Reading an antibody interface, mutant by mutant

The target is a DUF6916 family protein from Alcanivoracaceae, possibly just one domain of it: MILTPEQLQPLTGSDFAFEVAEGAPVTLRLDSVNEARSDQGFRQFSLYFSGPLDAPLMQGTYLIRHPVLGEGPLFLVPTGRDAEQMCYEAACSCQG

The starting design is an antibody Fv: VH: EVQLVESGGGLVQPGGSLRLSCAASGFNFKLVVIHWVRQAPGKGLEWVASIEVFVGAAYYADSVKGRFTISADTSKNTAYLQMNSLRAEDTAVYYCARFGSIGDESYWGQGTLVTVSS VL: DIQMTQSPSSLSASVGDRVTITCRASQSVSIELAWYQQKPGKAPKLLIYSADLLASGVPSRFSGSRSGTDFTLTISSLQPEDFATYYCQQSDFSITTFGQGTKVEIK

Folding the sequences together gives this model.
Amino acid sequence: MILTPEQLQPLTGSDFAFEVAEGAPVTLRLDSVNEARSDQGFRQFSLYFSGPLDAPLMQGTYLIRHPVLGEGPLFLVPTGRDAEQMCYEAACSCQG
Amino acid sequence: EVQLVESGGGLVQPGGSLRLSCAASGFNFKLVVIHWVRQAPGKGLEWVASIEVFVGAAYYADSVKGRFTISADTSKNTAYLQMNSLRAEDTAVYYCARFGSIGDESYWGQGTLVTVSS
Amino acid sequence: DIQMTQSPSSLSASVGDRVTITCRASQSVSIELAWYQQKPGKAPKLLIYSADLLASGVPSRFSGSRSGTDFTLTISSLQPEDFATYYCQQSDFSITTFGQGTKVEIK
């Protein structure tokens, strides 16, 4: 799966399924996509997700599924939580 | 039922090599991180190495980096720890472990003893 | 590298006592801190995950808390089965670090 900011921006607010080894996938919501400065023809961008407090995903690479994007690996880093949700970041790059 | 079973421990001389196996069942092996954690007699837990099975990414404690290699064979649902240039301080019970993706579960094998002595 | 400094290394307590054990992380931190109980000859058993969430089947006398880089395990009323060694565990980037352990002994 190749991810670009153009594919992802329209999908903010949508649900991504993060597969786990046992049980049902954990659903995270894509809250925002932020693009950093380009470097030598590569675009650097971050996806920010939120998820349930009672299913706090550990850092790692997950097989994700999305009805529009299909499936693929995504490296996920938990960045914090508040009283309502867990927060996560996935750092990505693409050519362009 | 989740199971992890270590094997391959034994007595080995300093400078020698040994390969440990961690046979896994009861879960989708390629979706996990397999860890090796050791415990020297009368001492605490020490993380040794891990492998993200899906992507093959491996991580090592500084104390074993360059001497130990972790690997996984998805066709056999088995992780391995190749231990080279063994030292007396590597003497320990070696556990393989996996943790739940949300951290709410912890699965450990029974442990396998590695003794490094002349 | 993140280091976990666990204290005390041992303590003596009586049944019914309130026990607290602390871990300090060397830097600001992943939220993925767990507490384990280990009895002799057994593999560690998970008590607390994500700093303050109780693992399934663990009695409610166990609780965890966090203040900045300081993490605390509390046993509100120690029971005979709670005499064991306790470890904190922190996970970042599929790397795991354990504290040195706290042995809780009968007084």
């Amino acid at each position: 799966m190749i991810l670009t900011p153009e594919q992802l921006q329209p999908l903010t607010g949508s649900d991504f399924a993060f597969e786990v080894a046992e049980g049902a996938p954990v659903t995270l919501r894509l809250d925002s996509v932020n693009e950093a400065r380009s470097d030598q023809g590569f675009r650097q961008f971050s996806l920010y997700f939120s998820g349930p407090l009672d299913a706090p995903l550990m850092q790692g690479t997950y097989l994700i599924r999305h009805p529009v994007l299909g499936e693929g690996p995504l490296f996920l880093v938990p960045t914090g939580r508040d009283a309502e949700q867990m927060c996560y970041e996935a750092a990505c790059s693409c050519q362009g | 039922e989740v199971q992890l079973v270590e094997s391959g421990g034994g007595l080995v001389q300093p400078g020698g090599s040994l390969r440990l196996s961690c046979a896994a069942s009861g879960f989708n092996f390629k979706l996990v991180v397999i860890h090796w954690v050791r415990q020297a007699p009368g001492k605490g837990l020490e993380w040794v190495a891990s492998i993200e099975v899906f992507v093959g990414a491996a991580y090592y404690a500084d104390s074993v980096k360059g001497r130990f290699t972790i690997s996984a064979d998805t066709s056999k649902n088995t992780a391995y720890l190749q231990m080279n240039s063994l030292r007396a301080e590597d003497t320990a019970v070696y556990y393989c472990a996996r943790f739940g993706s949300i951290g709410d579960e912890s699965y450990w094998g029974q442990g396998t003893l590695v003794t490094v002595s002349s | 590298d993140i280091q976990m400094t666990q204290s005390p290394s041992s303590l003596s307590a009586s049944v019914g006592d309130r026990v607290t054990i602390t871990c300090r992380a060397s830097q600001s931190v992943s939220i993925e801190l767990a507490w384990y109980q280990q009895k002799p000859g057994k593999a560690p058993k998970l008590l607390i995950y994500s700093a303050d969430l109780l693992a399934s089947g663990v009695p409610s006398r166990f609780s965890g808390s966090r203040s900045g880089t300081d993490f605390t395990l509390t046993i509100s009323s120690l029971q005979p089965e709670d005499f064991a060694t306790y470890y904190c565990q922190q996970s970042d980037f599929s790397i795991t670090t354990f504290g040195q352990g706290t042995k809780v002994e009968i007084k």

HC marks its heavy chain and LC its light chain, each numbered sequentially rather than by an antibody convention. Every structure and outcome here is computed, and no binding has been measured.

At the start, HC S101 and I102 in CDR-H3 lie against target V20 and the stretch from A55 to M58. HC L31 rests on target A21 and L63, and HC F54 on target P73. HC R98 forms a salt bridge with target E22, which also has HC E105 nearby. LC E32 meets target M58, and LC F93 covers target Q59 and F75. Each mutant is made from, and compared with, the best design so far, called the working design.

Mutant 1. HC G100, in CDR-H3, only grazes target M58. Is any binding penalty predicted from G100I? Result: Yes, a penalty, and the working design stays. The mutant has no reliable pose, so its contacts cannot be read. A branched side chain may not fit here, or the loop may need glycine's flexible backbone.

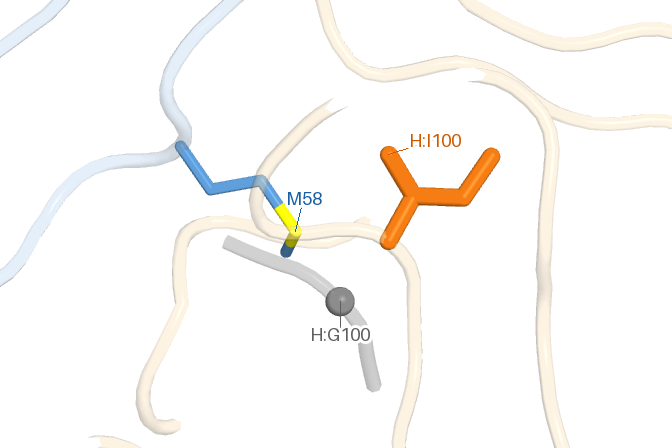
HC G100I near target M58, with the old side chain in gray, the new one in orange and target residues in blue. Throughout, dashed lines are the polar contacts of just the one model drawn; the text follows the consensus of the predictions, so the two can differ.

Mutant 2. LC I31, in CDR-L1, has no lasting contact with the target. For predicted binding, is I31D an upgrade or a downgrade? Result: Neither; it is a sideways move and is not kept. The aspartate also makes no steady contact, which probably explains the tolerance. Elsewhere, HC N28 picks up target A21 and HC V55 target P73, while HC S101 loses target V20 and HC I102 loses target P56.

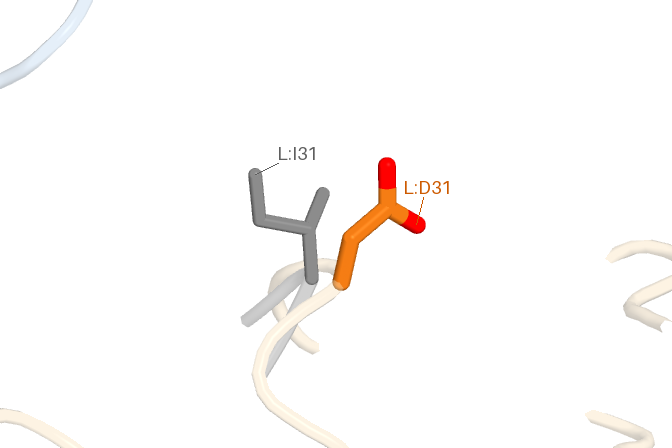
LC I31D, with the old binder laid onto the new pose and no target residue close enough to draw.

Mutant 3. LC Y49 is a framework residue with no steady hold on the target. Should Y49R go into an affinity-maturation round? Result: No; it is predicted to undermine binding. The complex no longer settles into a dependable arrangement. A long, charged side chain might disturb the neighboring loops, but the contacts offer no explanation.

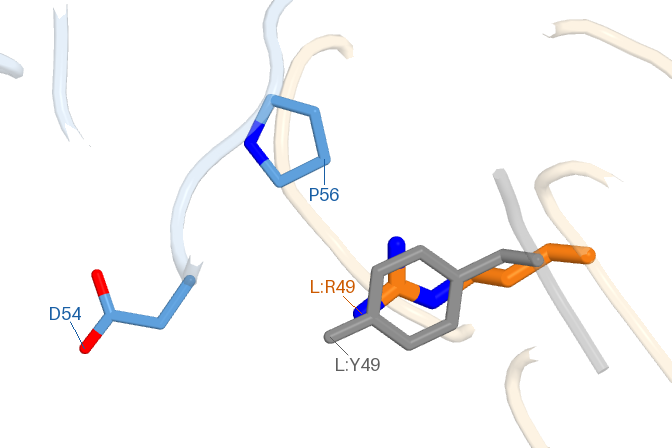
LC Y49R with target D54 and P56.

Mutant 4. This one combines HC L31I, LC E32K and LC S50D. HC L31 rests on target A21 and L63, LC E32 touches target M58, and LC S50 in CDR-L2 has no steady partner. Do the three carry a predicted binding penalty? Result: They do, and none is kept. No trustworthy pose emerges. The set reverses one charge, adds another and reshapes a hydrophobic contact, so this mutant alone cannot assign the blame.

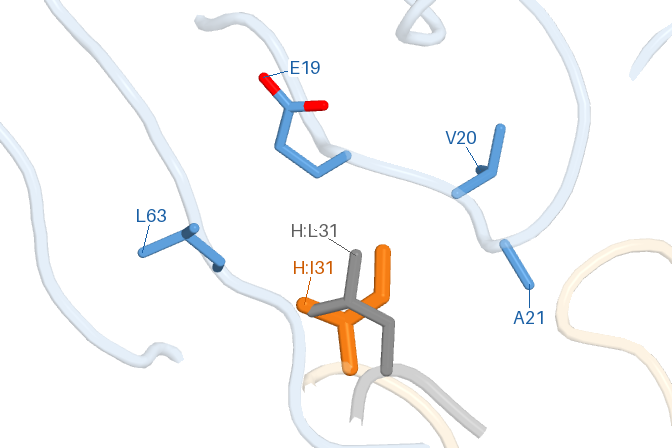
HC L31I, one of the three mutations, with target E19, V20, A21 and L63.

Mutant 5. HC S101 lies against target V20, and its backbone hydrogen-bonds to target Y62 and the backbone of target M58. Is S101L an upgrade or a downgrade for modelled binding? Result: A downgrade, so it is dropped. The pose becomes uncertain. Backbone hydrogen bonds need a close approach, and leucine's bulk probably prevents it.

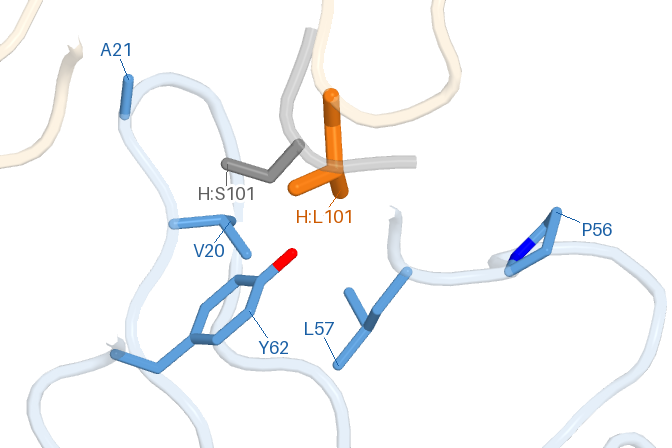
HC S101L with target V20, A21, P56, L57 and Y62.

Mutant 6. HC L31, in CDR-H1, touches target A21 and L63. Does L31I on its own belong in the maturation round? Result: It is optional; predicted binding seems unaffected, and leucine stays. Isoleucine keeps both contacts and adds target E19 and V20, so a hydrophobic residue of equal size appears to serve equally well. This suggests that mutant 4 suffered from its LC mutations or from the combination.

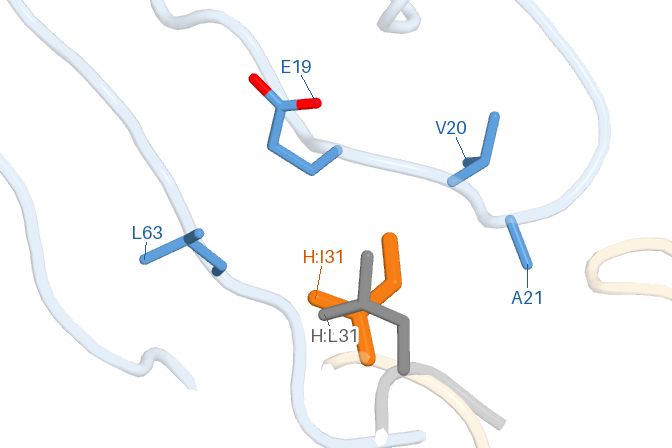
HC L31I with target E19, V20, A21 and L63.

Mutant 7. Return to LC Y49, which makes no steady target contact. Is any binding penalty expected from Y49G? Result: None, and no bonus either, so tyrosine remains. Glycine likewise has no partner. HC N28 gains target A21, HC G103 gains a backbone hydrogen bond with target P56, and HC I102 loses target L57. The ring seems dispensable, implying that the trouble in mutant 3 came from adding arginine.

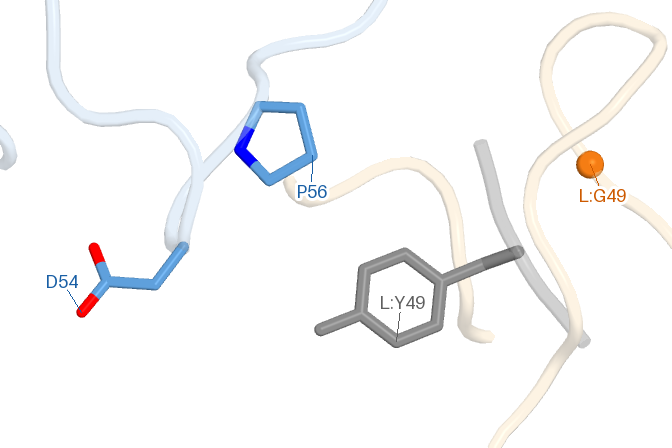
LC Y49G with target D54 and P56.

Mutant 8. HC S101 still touches target V20 and bonds through its backbone to target M58 and Y62. Does S101R upgrade or downgrade predicted binding? Result: It is a downgrade and is discarded. Again there is no credible pose. Leucine and arginine differ greatly in polarity but are both larger than serine, which points to a shortage of room.

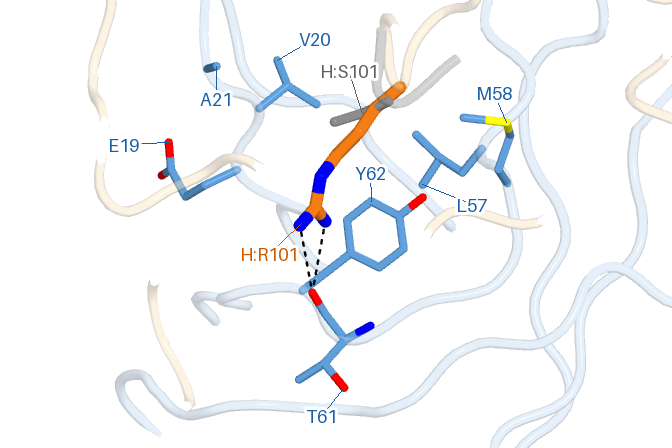
HC S101R with target E19, V20, A21, L57, M58, T61 and Y62.

Mutant 9. HC E105, in CDR-H3, puts a negative charge close to that of target E22. Should E105N go forward to maturation? Result: Optional; modelled binding is about the same, and glutamate stays. Asparagine removes the like-charge pairing but forms no steady contact of its own. The repulsion may be mild, perhaps because HC R98 is there to offset it.

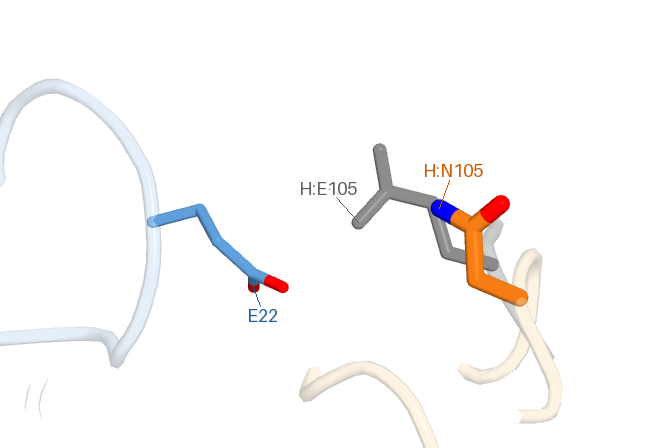
HC E105N with target E22.

Mutant 10. HC S101 has its side chain by target V20 and its backbone bonded to target M58 and Y62. Is there a predicted binding penalty from S101G? Result: None; it is a bonus, and this becomes the working design. Glycine gives up the V20 contact but keeps both hydrogen bonds. HC I102 trades target P56 for V26, while HC N28 gains target A21 and HC V55 target P73. Taken with mutants 5 and 8, this suggests that the backbone does the work here and a side chain gets in the way.

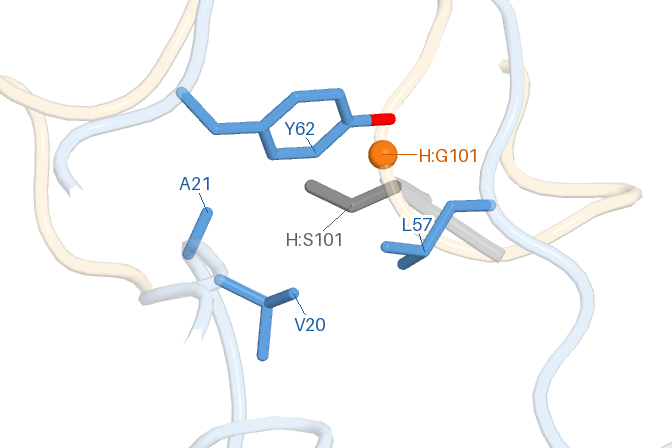
HC S101G with target V20, A21, L57 and Y62.

Mutant 11. HC N28R, F54I and V55I arrive together. HC N28 touches target A21 and shares a backbone hydrogen bond with it. In CDR-H2, F54 lies on target L63 and P73, and V55 on target P73. For predicted binding, is the trio an upgrade or a downgrade? Result: An upgrade, and all three join the working design. HC R28 keeps the A21 interactions and adds a salt bridge to target E19, while the isoleucines preserve the hydrophobic contacts. The charge pair is a plausible contributor, but no mutant isolates it.

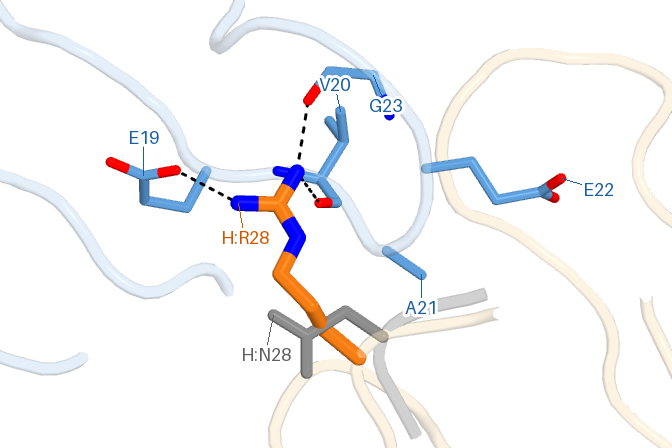
HC N28R, one of the three mutations, with target E19, V20, A21, E22 and G23.

Mutant 12. LC E32, in CDR-L1, rests against target M58. Should E32Y enter the maturation round? Result: It is optional; computed binding hardly changes, so glutamate is retained. Tyrosine meets the same methionine. Either an aromatic ring or glutamate's carbon stem can apparently supply this contact, so the negative charge seems inessential.

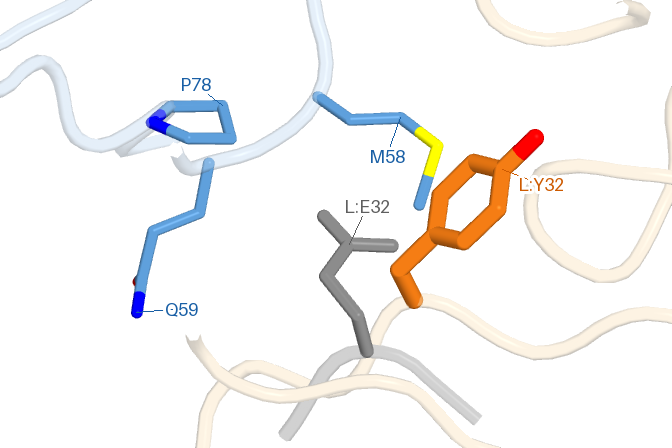
LC E32Y with target M58, Q59 and P78.

Mutant 13. HC V32, in CDR-H1, just brushes target A21. Any predicted binding penalty from V32L? Result: Yes, and valine stays. Leucine makes fuller contact with A21, but LC E32 loses target M58. The extra bulk may shift how the whole binder sits, tightening one contact at the expense of another.

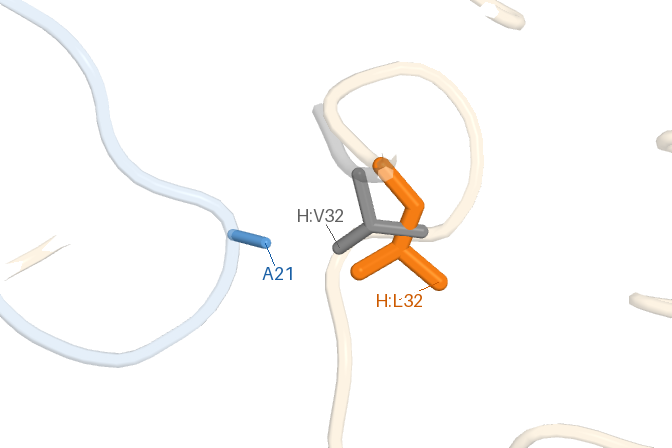
HC V32L with target A21.

Mutant 14. HC A58T, in CDR-H2, is paired with LC I31D. Neither original residue touches the target consistently. Is the pair an upgrade or a downgrade for modelled binding? Result: An upgrade, and both are carried forward. Neither new residue makes a steady contact, so the interface does not explain the gain. I31D was neutral in an earlier background and A58T is never tried alone, which leaves the credit unresolved.

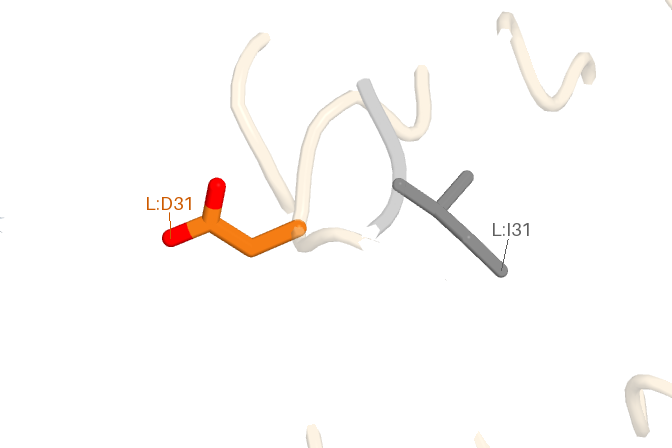
LC I31D, one of the two mutations, with no target residue close enough to draw.

Mutant 15. HC V53, in CDR-H2, has no regular target partner. Should V53L go into the maturation round? Result: Yes; it is predicted to boost binding and enters the working design. Leucine itself makes no steady contact, but its neighbor HC I54 now reaches target Y62. The effect is probably indirect, through a change in how the loop is supported.

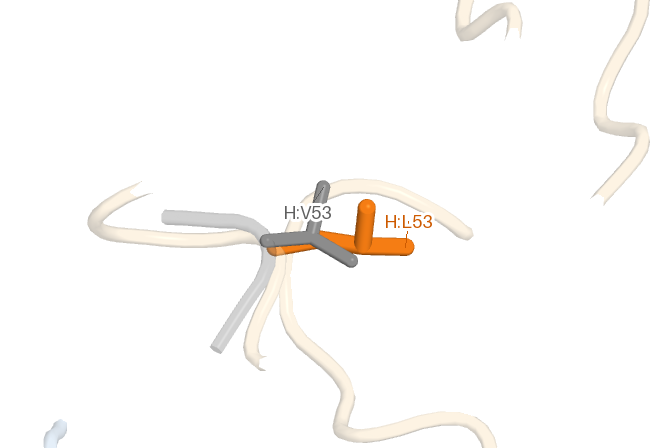
HC V53L, with no target residue near enough to be shown.

Mutant 16. HC L31 by now touches target E19, V20, A21 and L63. Is a binding penalty expected from L31H? Result: Yes, a penalty, so leucine is kept. Histidine retains only E19 and L63. HC R28 loses its salt bridge to target E19 and gains contact with target E22, which HC V2 no longer touches. A flat, polar ring seems to suit this largely hydrophobic patch less well than leucine or isoleucine.

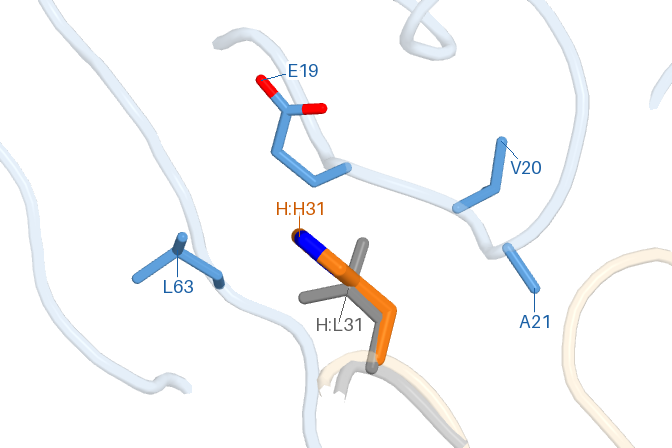
HC L31H with target E19, V20, A21 and L63.

Mutant 17. LC L53, in CDR-L2, leans on target R81. For predicted binding, is L53R an upgrade or a downgrade? Result: Neither; it is a sideways move and is not adopted. Arginine keeps that contact and adds target P56, but brings its positive charge close to that of R81. The added contact and the repulsion may cancel.

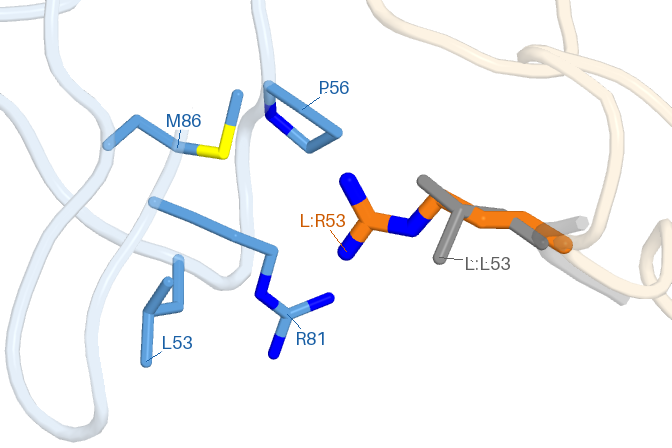
LC L53R with target L53, P56, R81 and M86.

The best design overall is mutant 15, carrying HC N28R, V53L, F54I, V55I, A58T and S101G together with LC I31D. It is predicted to bind far better than the starting design, and its interface is modelled with confidence.

Its sequence is: VH: EVQLVESGGGLVQPGGSLRLSCAASGFRFKLVVIHWVRQAPGKGLEWVASIELIIGATYYADSVKGRFTISADTSKNTAYLQMNSLRAEDTAVYYCARFGGIGDESYWGQGTLVTVSS VL: DIQMTQSPSSLSASVGDRVTITCRASQSVSDELAWYQQKPGKAPKLLIYSADLLASGVPSRFSGSRSGTDFTLTISSLQPEDFATYYCQQSDFSITTFGQGTKVEIK

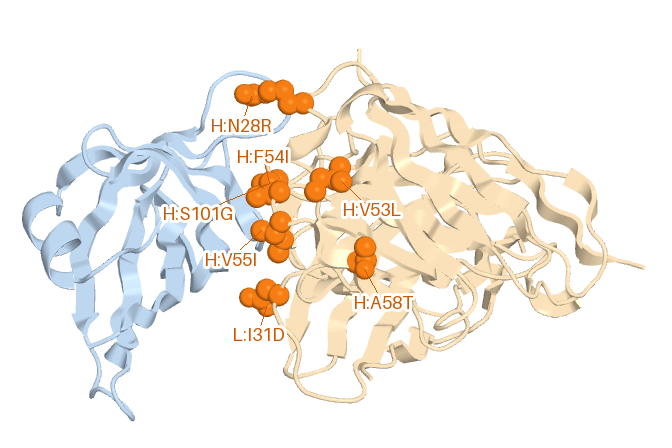
The whole final complex, with the target pale blue, the binder pale orange and the side chains that differ from the start as orange spheres.

What does this target want from a binder? The predictions favor a CDR-H3 that approaches closely through its backbone. Glycine at HC 101 bonds to target M58 and Y62, and glycine at HC 103 to target P56. Between them, hydrophobic HC I102 meets target V20, V26 and A55.

Around the target loop from E19 to E22, the favored design pairs positive charges with the acids: HC R28 with E19 and HC R98 with E22, which also hydrogen-bonds to HC Y107. Leucine or isoleucine at HC 31 suits the patch of target V20, A21 and L63. On the target's strands, HC I54 covers T61 and Y62, apparently helped by HC L53 beside it, while HC E52 hydrogen-bonds to T61 and HC I55 covers P73. LC F93 lies on target F75, and either glutamate or tyrosine at LC 32 can meet target M58.

The predictions argue against bulky residues at HC 100 and 101, leucine at HC 32, histidine at HC 31 and arginine at LC 49. They also leave LC E32K with S50D under suspicion. An added contact does not by itself improve predicted binding, so judge each mutation by how the whole interface responds.